# Review of a minibinder against ribonuclease VapC

The target is ribonuclease VapC from Campylobacterota, or possibly one domain of it.

Target sequence: MILLDTNILIQILKGDKITTDKVESLPESIAISSISAMELYYGAFNKKEVRKIEKFISLFEIIHLSREISTKSIKLIQTYAKSHNLDIPDSLIASTAIVNRCKLLTYNVRDFKYIDGIELS

Starting binder sequence: QSPASKNRAKRILLRIFVELQKLIDGGGDDEDIFKLFLKLLREYASELSPEDIEEFFEFFKFFVRD

Predicted starting complex, target first:
Amino acid sequence: MILLDTNILIQILKGDKITTDKVESLPESIAISSISAMELYYGAFNKKEVRKIEKFISLFEIIHLSREISTKSIKLIQTYAKSHNLDIPDSLIASTAIVNRCKLLTYNVRDFKYIDGIELS
Amino acid sequence: QSPASKNRAKRILLRIFVELQKLIDGGGDDEDIFKLFLKLLREYASELSPEDIEEFFEFFKFFVRD
């Protein structure tokens, strides 16, 4: 299973052909974090965009937050926030991937590659 | 239907969403959107089960609702 990072989703929504073709070529099942779903809705400018995002999100399995993901994220922030500038959204996305044994697909490899237990697609 | 075939159907539906959304952004009307959906469905039909096709029509009804 491959977890898509929020910036991958944003590029697909913008109609970016390279990103859409890459995701279309993936043979694995794909999912998104509930954090990425929240980030998409938070970025919407109006109700029309909220409905567009709702339709888009319906195409993906959502991996919801859990006690295990939240516990992992606390440890990741404790370990990496001051050394690597790991922020809260990225810690939750990384923890979602690690806890659920997903590979993470992202354009920001440097933001994740240092995290112990992460597997990048 | 195998897991790999189900994953392929989901990729086709993602592609269809993207193409329909591009048409809307380009000013396409409801008739244009439906014609494009049918065209794309026909192009991919050989890769889709009857169940996939039914799910794609349910998605299209949801997509055009607003």

Every structure and binding outcome described here is computationally predicted rather than measured.

1. The first variant changes the binder with p.Val18Ser, p.Phe63Ile and p.Asp66Glu. Originally, Val18 rests on target Thr20, Phe63 meets target Lys55 through packing and a backbone hydrogen bond, and Asp66 grazes target Arg51. Predicted affinity decreases sharply, so the starting design remains the current lead. No reliable binding mode emerges. Lost hydrophobic contact is a plausible cause, but the three effects cannot be separated.

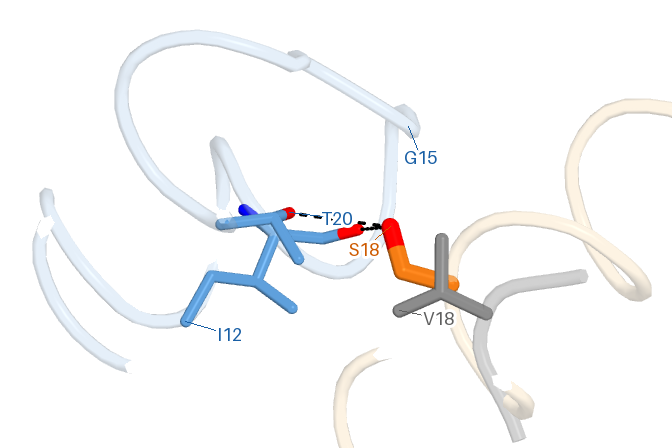
The p.Val18Ser site, with the old side chain in gray, the new one in orange and target Ile12, Gly15 and Thr20 in blue. Throughout, dashed lines are the polar contacts of just the one model drawn; only those that persist from model to model count as bonds in the text.

2. The change p.Phe59Met replaces a ring in binder helix 3 that lies against target Leu59. The variant is predicted to bind far more weakly and is dropped. Its placement on the target is uncertain, suggesting that flexible methionine, although hydrophobic, cannot stand in for the broad, rigid ring.

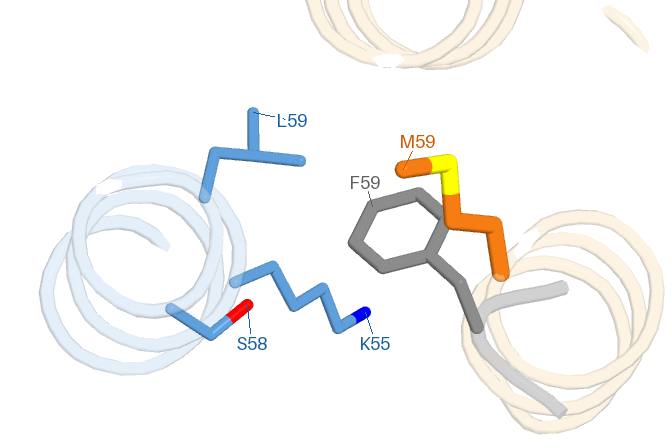
The p.Phe59Met variant laid onto the earlier pose, with target Lys55, Ser58 and Leu59.

3. This variant combines p.Arg8Phe, p.Val18Ile and p.Phe63Tyr. Binder Arg8 forms a salt bridge with target Glu24, while Val18 and Phe63 contact target Thr20 and Lys55, respectively. The combination is predicted to be severely damaging and is discarded. Phe8 finds no stable partner, Ile18 meets target Ile12, and Tyr63 preserves the Lys55 contacts. Binder Asn7 also loses its hydrogen bond to target Pro27. The missing polar interactions may explain the decline.

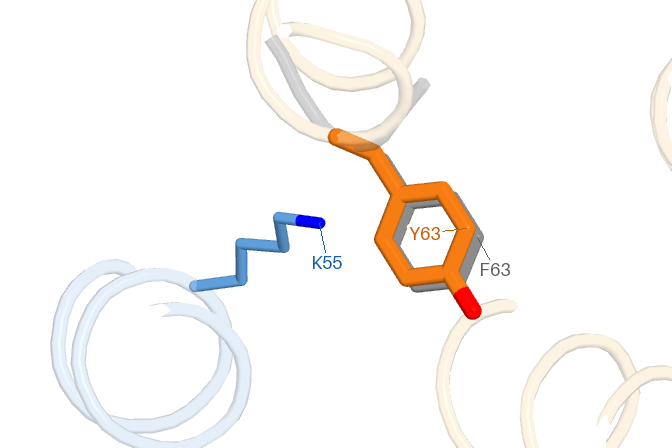
The p.Phe63Tyr site with target Lys55.

4. In binder helix 1, p.Gln21Lys alters a residue that leans on target Lys52. A large decrease in predicted affinity follows, and Gln21 stays. The complex cannot be modelled with confidence, possibly because the new positive charge repels Lys52.

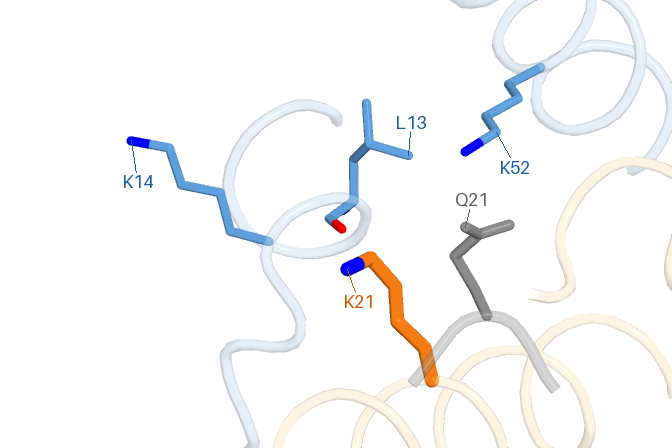
The p.Gln21Lys site with target Leu13, Lys14 and Lys52.

5. Here p.Asn7Ile accompanies p.Arg65Ser and p.Asp66Gln. Binder Asn7 hydrogen-bonds to the backbone of target Pro27 and touches Ser29 in the same loop. In the binder's tail, Arg65 has no lasting contact and Asp66 only brushes target Arg51. Predicted affinity increases, and this variant becomes the current lead. Ile7 lies along target Pro27, Glu28 and Ser29, the Ser65 backbone hydrogen-bonds to target Lys55, and Gln66 settles against Arg51. Binder Phe62 also reaches target Ser58. Broader loop packing and removal of an arginine near a basic patch could both help, though neither is tested alone.

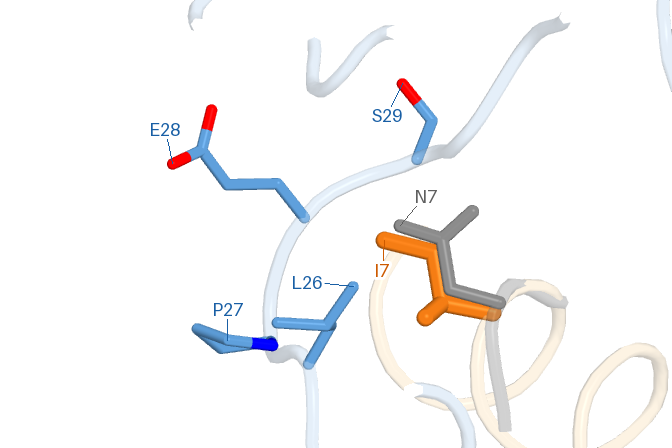
The p.Asn7Ile site with target Leu26, Pro27, Glu28 and Ser29.

6. The change p.Ile7Leu puts an isomer in place of the isoleucine spanning target Pro27, Glu28 and Ser29. The variant is predicted to bind more weakly, so Ile7 is retained. Leu7 keeps only the Glu28 contact, suggesting that isoleucine's branch near the backbone fits this loop better.

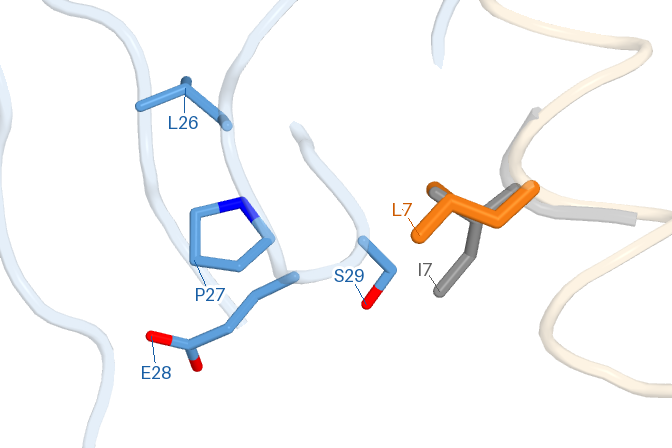
The p.Ile7Leu site with target Leu26 through Ser29.

7. This variant carries p.Leu14Met, p.Phe17Tyr and p.Phe63Leu. Binder Leu14 skims a hydrophobic target patch of Ile12, Val23, Phe56, Leu59 and Phe60. Binder Phe17 sits against target Leu13, Lys55, Phe56 and Leu59, and binder Phe63 engages Lys55. Predicted affinity decreases greatly, and the current lead stands. Met14 presses against target Ile12, Val23, Glu24 and Phe60, and Leu63 preserves the Lys55 contacts, but Tyr17 keeps only Phe56 and Leu59. Its hydroxyl may suit this largely nonpolar site poorly, although the other changes could contribute.

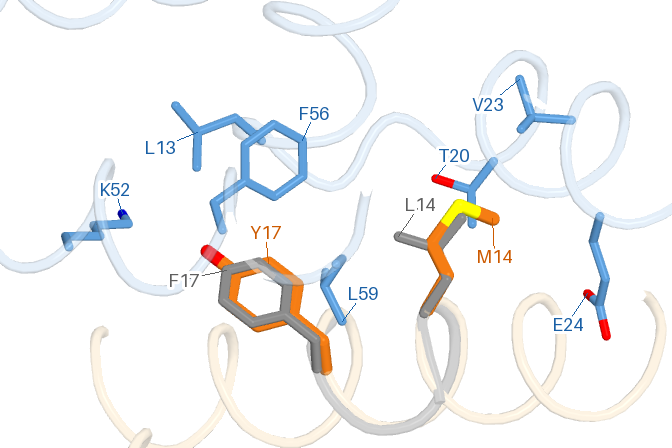
The p.Leu14Met and p.Phe17Tyr sites, with target residues including Leu13, Val23, Phe56 and Leu59.

8. The changes are p.Arg11Met, p.Phe59Met and p.Phe62Asp. Binder Arg11 hydrogen-bonds to the target backbone at Val23, Leu26 and Glu28 and lies against Glu24 and Ile30. Binder Phe59 touches target Leu59, and Phe62 covers target Glu54, Lys55 and Ser58. The set is predicted to be highly damaging and is not kept. No dependable complex is obtained. Since p.Phe59Met alone behaves similarly, the cost of losing arginine's hydrogen bonds or placing an acid beside Glu54 is unclear.

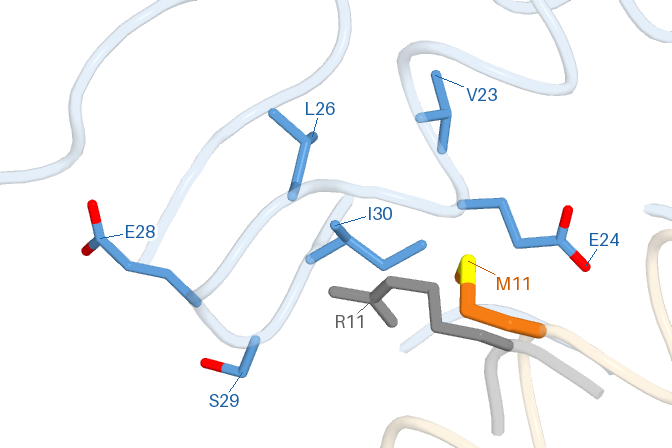
The p.Arg11Met site, with target residues including Val23, Leu26 and Glu28.

9. With p.Phe62His, a smaller, more polar ring replaces the one covering target Glu54, Lys55 and Ser58. Binding is predicted to be much weaker, and Phe62 stays. His62 makes only glancing contact with Lys55, so this stretch of target helix appears to need more nonpolar surface than histidine offers.

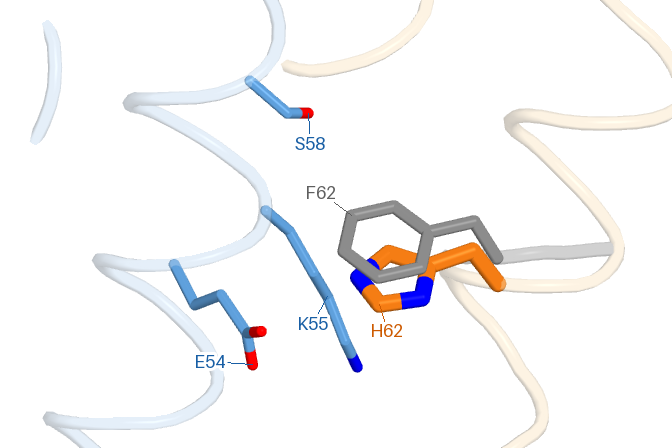
The p.Phe62His site with target Glu54, Lys55 and Ser58.

10. The change p.Val18Glu affects a binder residue that lightly touches target Ile12 and Thr20 in the current lead. Predicted affinity decreases steeply, so valine is kept. The binder has no well-defined position on the target. Burying a carboxylate near Ile12 may be costly even though valine itself makes little contact.

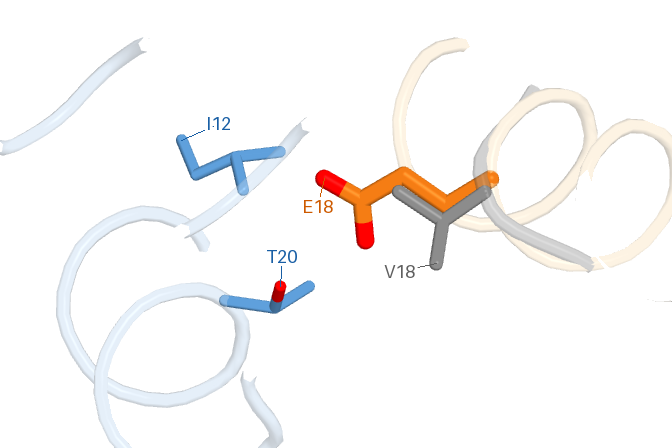
The p.Val18Glu variant laid onto the earlier pose, with target Ile12 and Thr20.

11. In p.Phe62Arg, a long, positive side chain replaces the ring on target Glu54, Lys55 and Ser58. The change is predicted to be strongly damaging and is dropped. Arg62 merely grazes Lys55 and forms no salt bridge with Glu54. Binder Gln66 gains contact with Lys55, but this apparently cannot offset the lost ring packing.

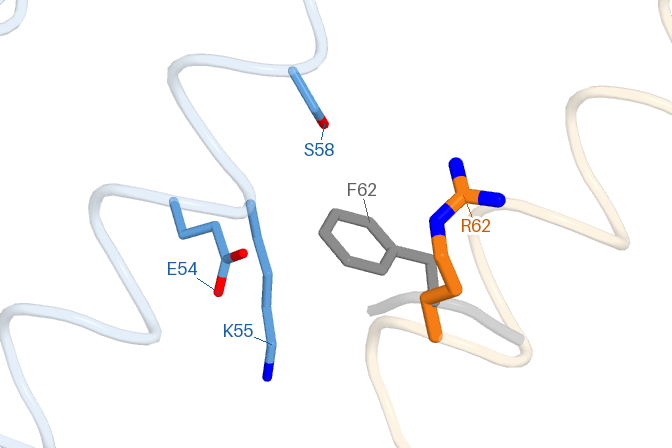
The p.Phe62Arg site with target Glu54, Lys55 and Ser58.

12. This variant joins p.Arg11Tyr, p.Asp25Met and p.Phe62Leu. In the binder, Arg11 bonds to the target backbone at Val23, Leu26 and Glu28, Asp25 just reaches target Lys52, and Phe62 covers target Glu54, Lys55 and Ser58. The variant is predicted to bind far more weakly and is set aside. Without a trustworthy pose, contacts cannot explain the result, though disturbing both contacting helices is a plausible cause.

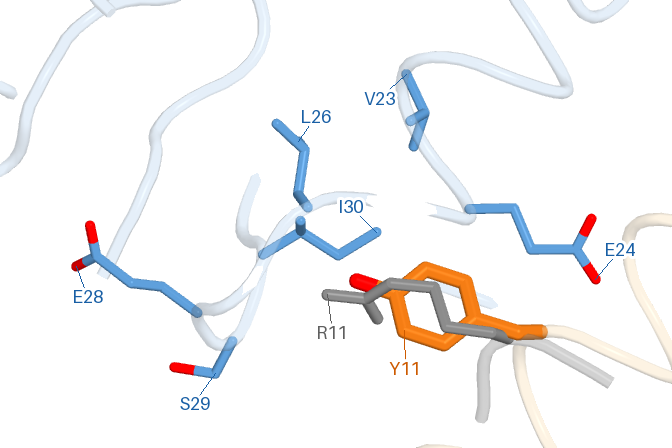
The p.Arg11Tyr site, with target residues including Val23, Glu24, Leu26 and Glu28.

13. The change p.Asp25Asn neutralizes a binder residue in marginal contact with target Lys52. Predicted affinity decreases markedly, and Asp25 remains. Asn25 has no persistent partner. Binder Gln21 trades Lys52 for a hydrogen bond to the backbone of target Leu13, and other helix 1 contacts shift. The aspartate's attraction to Lys52 may help position the helix without close packing.

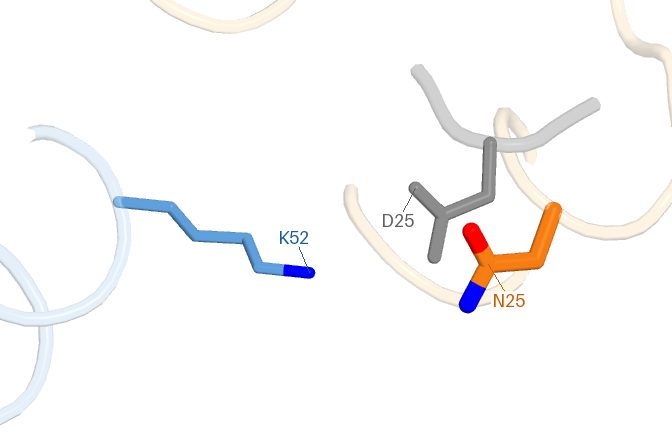
The p.Asp25Asn site with target Lys52.

14. Here p.Arg11Leu comes with p.Leu41Ile and p.Lys61Ala. Of the replaced binder residues, only Arg11 consistently engages the target, including the backbone of Val23, Leu26 and Glu28. The combination is predicted to be very damaging, leaving the current lead in place. Leu11 nestles against target Val23, Glu24 and Ile30, while Ile41 and Ala61 stay off the interface. Leucine's side chain cannot donate hydrogen bonds, which is the likeliest cause, although effects on the binder's fold are possible.

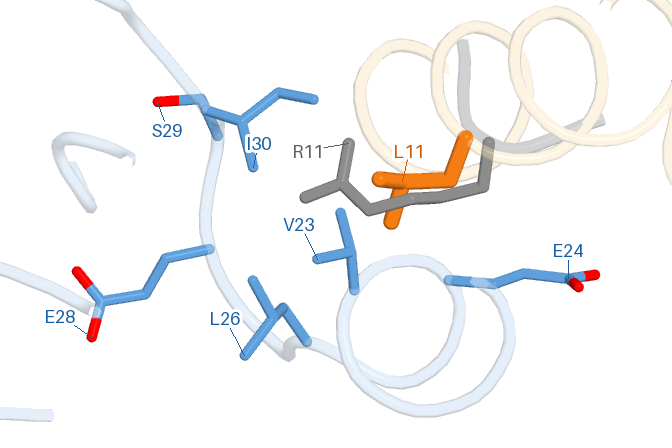
The p.Arg11Leu site, with target residues including Val23, Glu24 and Ile30.

15. The change p.Arg11Lys replaces the arginine bonded to the backbone of target Val23, Leu26 and Glu28. It is predicted to be advantageous, and the variant becomes the current lead. Lys11 keeps the Leu26 and Glu28 bonds and the packing against target Glu24, but gives up Val23 and Ile30. Binder Leu14 now rests on target Ile12 and Phe60, and Arg15 shifts its packing to target Thr20, while contacts with target Pro27 and Ser58 lapse. The smaller charged tip may let helix 1 seat more closely on the hydrophobic patch.

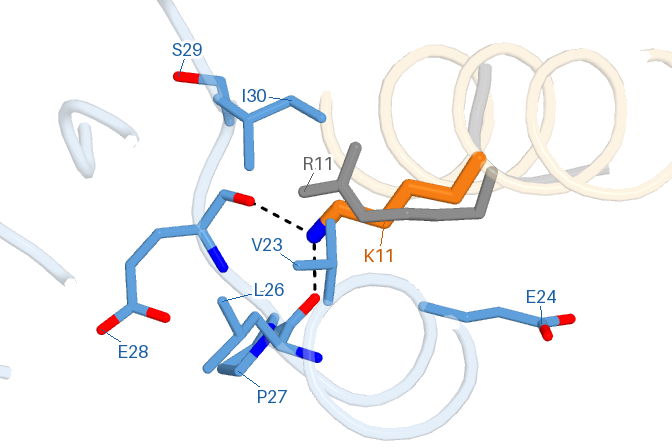
The p.Arg11Lys site, with target residues including Glu24, Leu26 and Glu28.

16. The changes p.Pro3Glu, p.Glu43Lys and p.Phe57Glu alter one residue in each binder helix, none in sustained contact with the target. They are predicted to be tolerated, with essentially unchanged affinity, and are not carried forward. The new residues also stay clear of the target, which probably explains the neutral result.

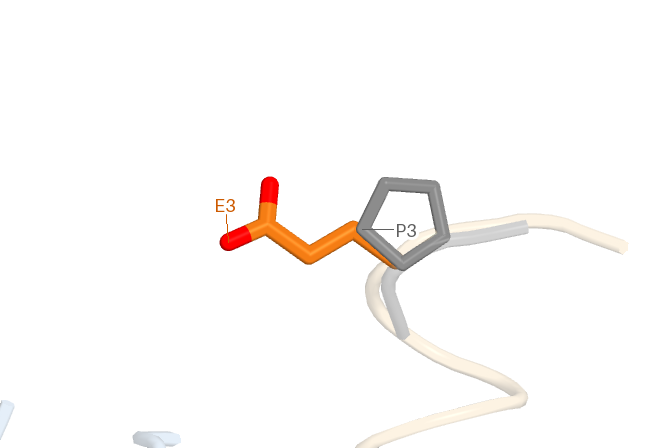
The p.Pro3Glu site, with no target residue close enough to draw.

17. This variant combines p.Leu14Lys, p.Asp25Asn and p.Phe62Leu. Binder Leu14 contacts target Ile12 and Phe60, Asp25 brushes target Lys52, and Phe62 lies on target Glu54 and Lys55. Much weaker binding is predicted, and the current lead is retained. The bound arrangement is uncertain. A charge in the hydrophobic patch is probably unfavorable, but p.Asp25Asn is already costly alone in variant 13.

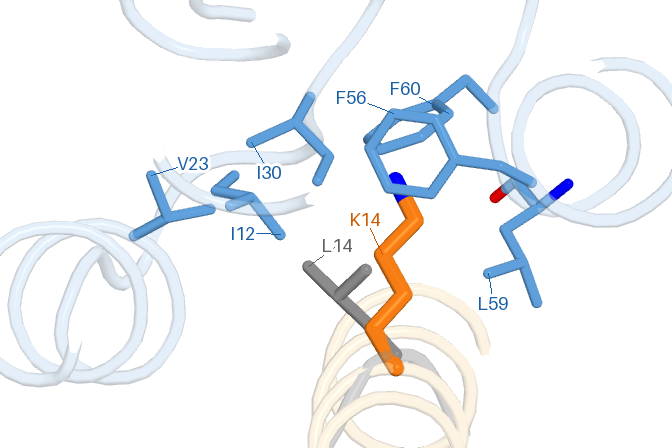
The p.Leu14Lys site laid onto the earlier pose, with target residues including Ile12, Val23 and Phe60.

18. In binder helix 3, p.Val64Leu enlarges a residue that scarcely reaches target Lys55. Predicted affinity is about the same, and Val64 is kept. Leu64 makes equally faint contact, so the extra carbon seems to add nothing to the interface.

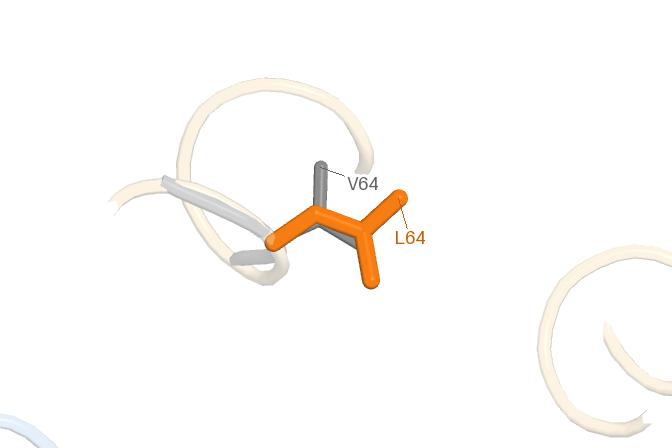
The p.Val64Leu site, with no target residue close enough to draw.

The best design overall is variant 15, carrying p.Asn7Ile, p.Arg11Lys, p.Arg65Ser and p.Asp66Gln. It is predicted to bind far more tightly than the starting design, and its interface is modelled with confidence.

Final binder sequence: QSPASKIRAKKILLRIFVELQKLIDGGGDDEDIFKLFLKLLREYASELSPEDIEEFFEFFKFFVSQ

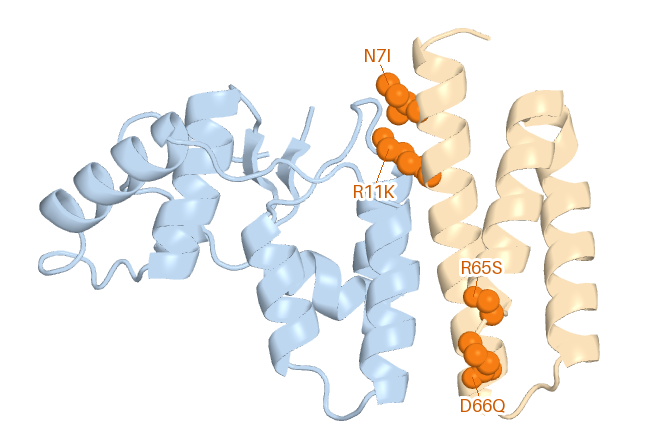
The whole final complex, with the target in pale blue, the binder in pale orange and side chains that differ from the start as orange spheres.

Along binder helix 1, the predictions favor isoleucine over leucine at position 7, against the target loop, and a positive hydrogen-bond donor at position 11, preferably lysine, for the backbone of target Leu26 and Glu28. Binder Arg8 forms a salt bridge with target Glu24, and Arg15 with target Asp21 and Glu24, though neither is changed alone. The hydrophobic center pairs binder Leu13, Leu14, Phe17 and Phe59 with target Ile12, Leu13, Phe56, Leu59 and Phe60.

Facing the target helix from Arg51 to Leu59, the predictions favor phenylalanine at binder positions 59 and 62, neutral Gln21 and acidic Asp25 near target Lys52, and a tail whose backbone hydrogen-bonds to target Arg51 and Lys55. They disfavor glutamate at binder position 18, lysine at 21, asparagine at 25, methionine at 59, and histidine or arginine at 62. Uncharged residues at 11, lysine at 14 and tyrosine at 17 also look best avoided, although that evidence comes only from combined changes.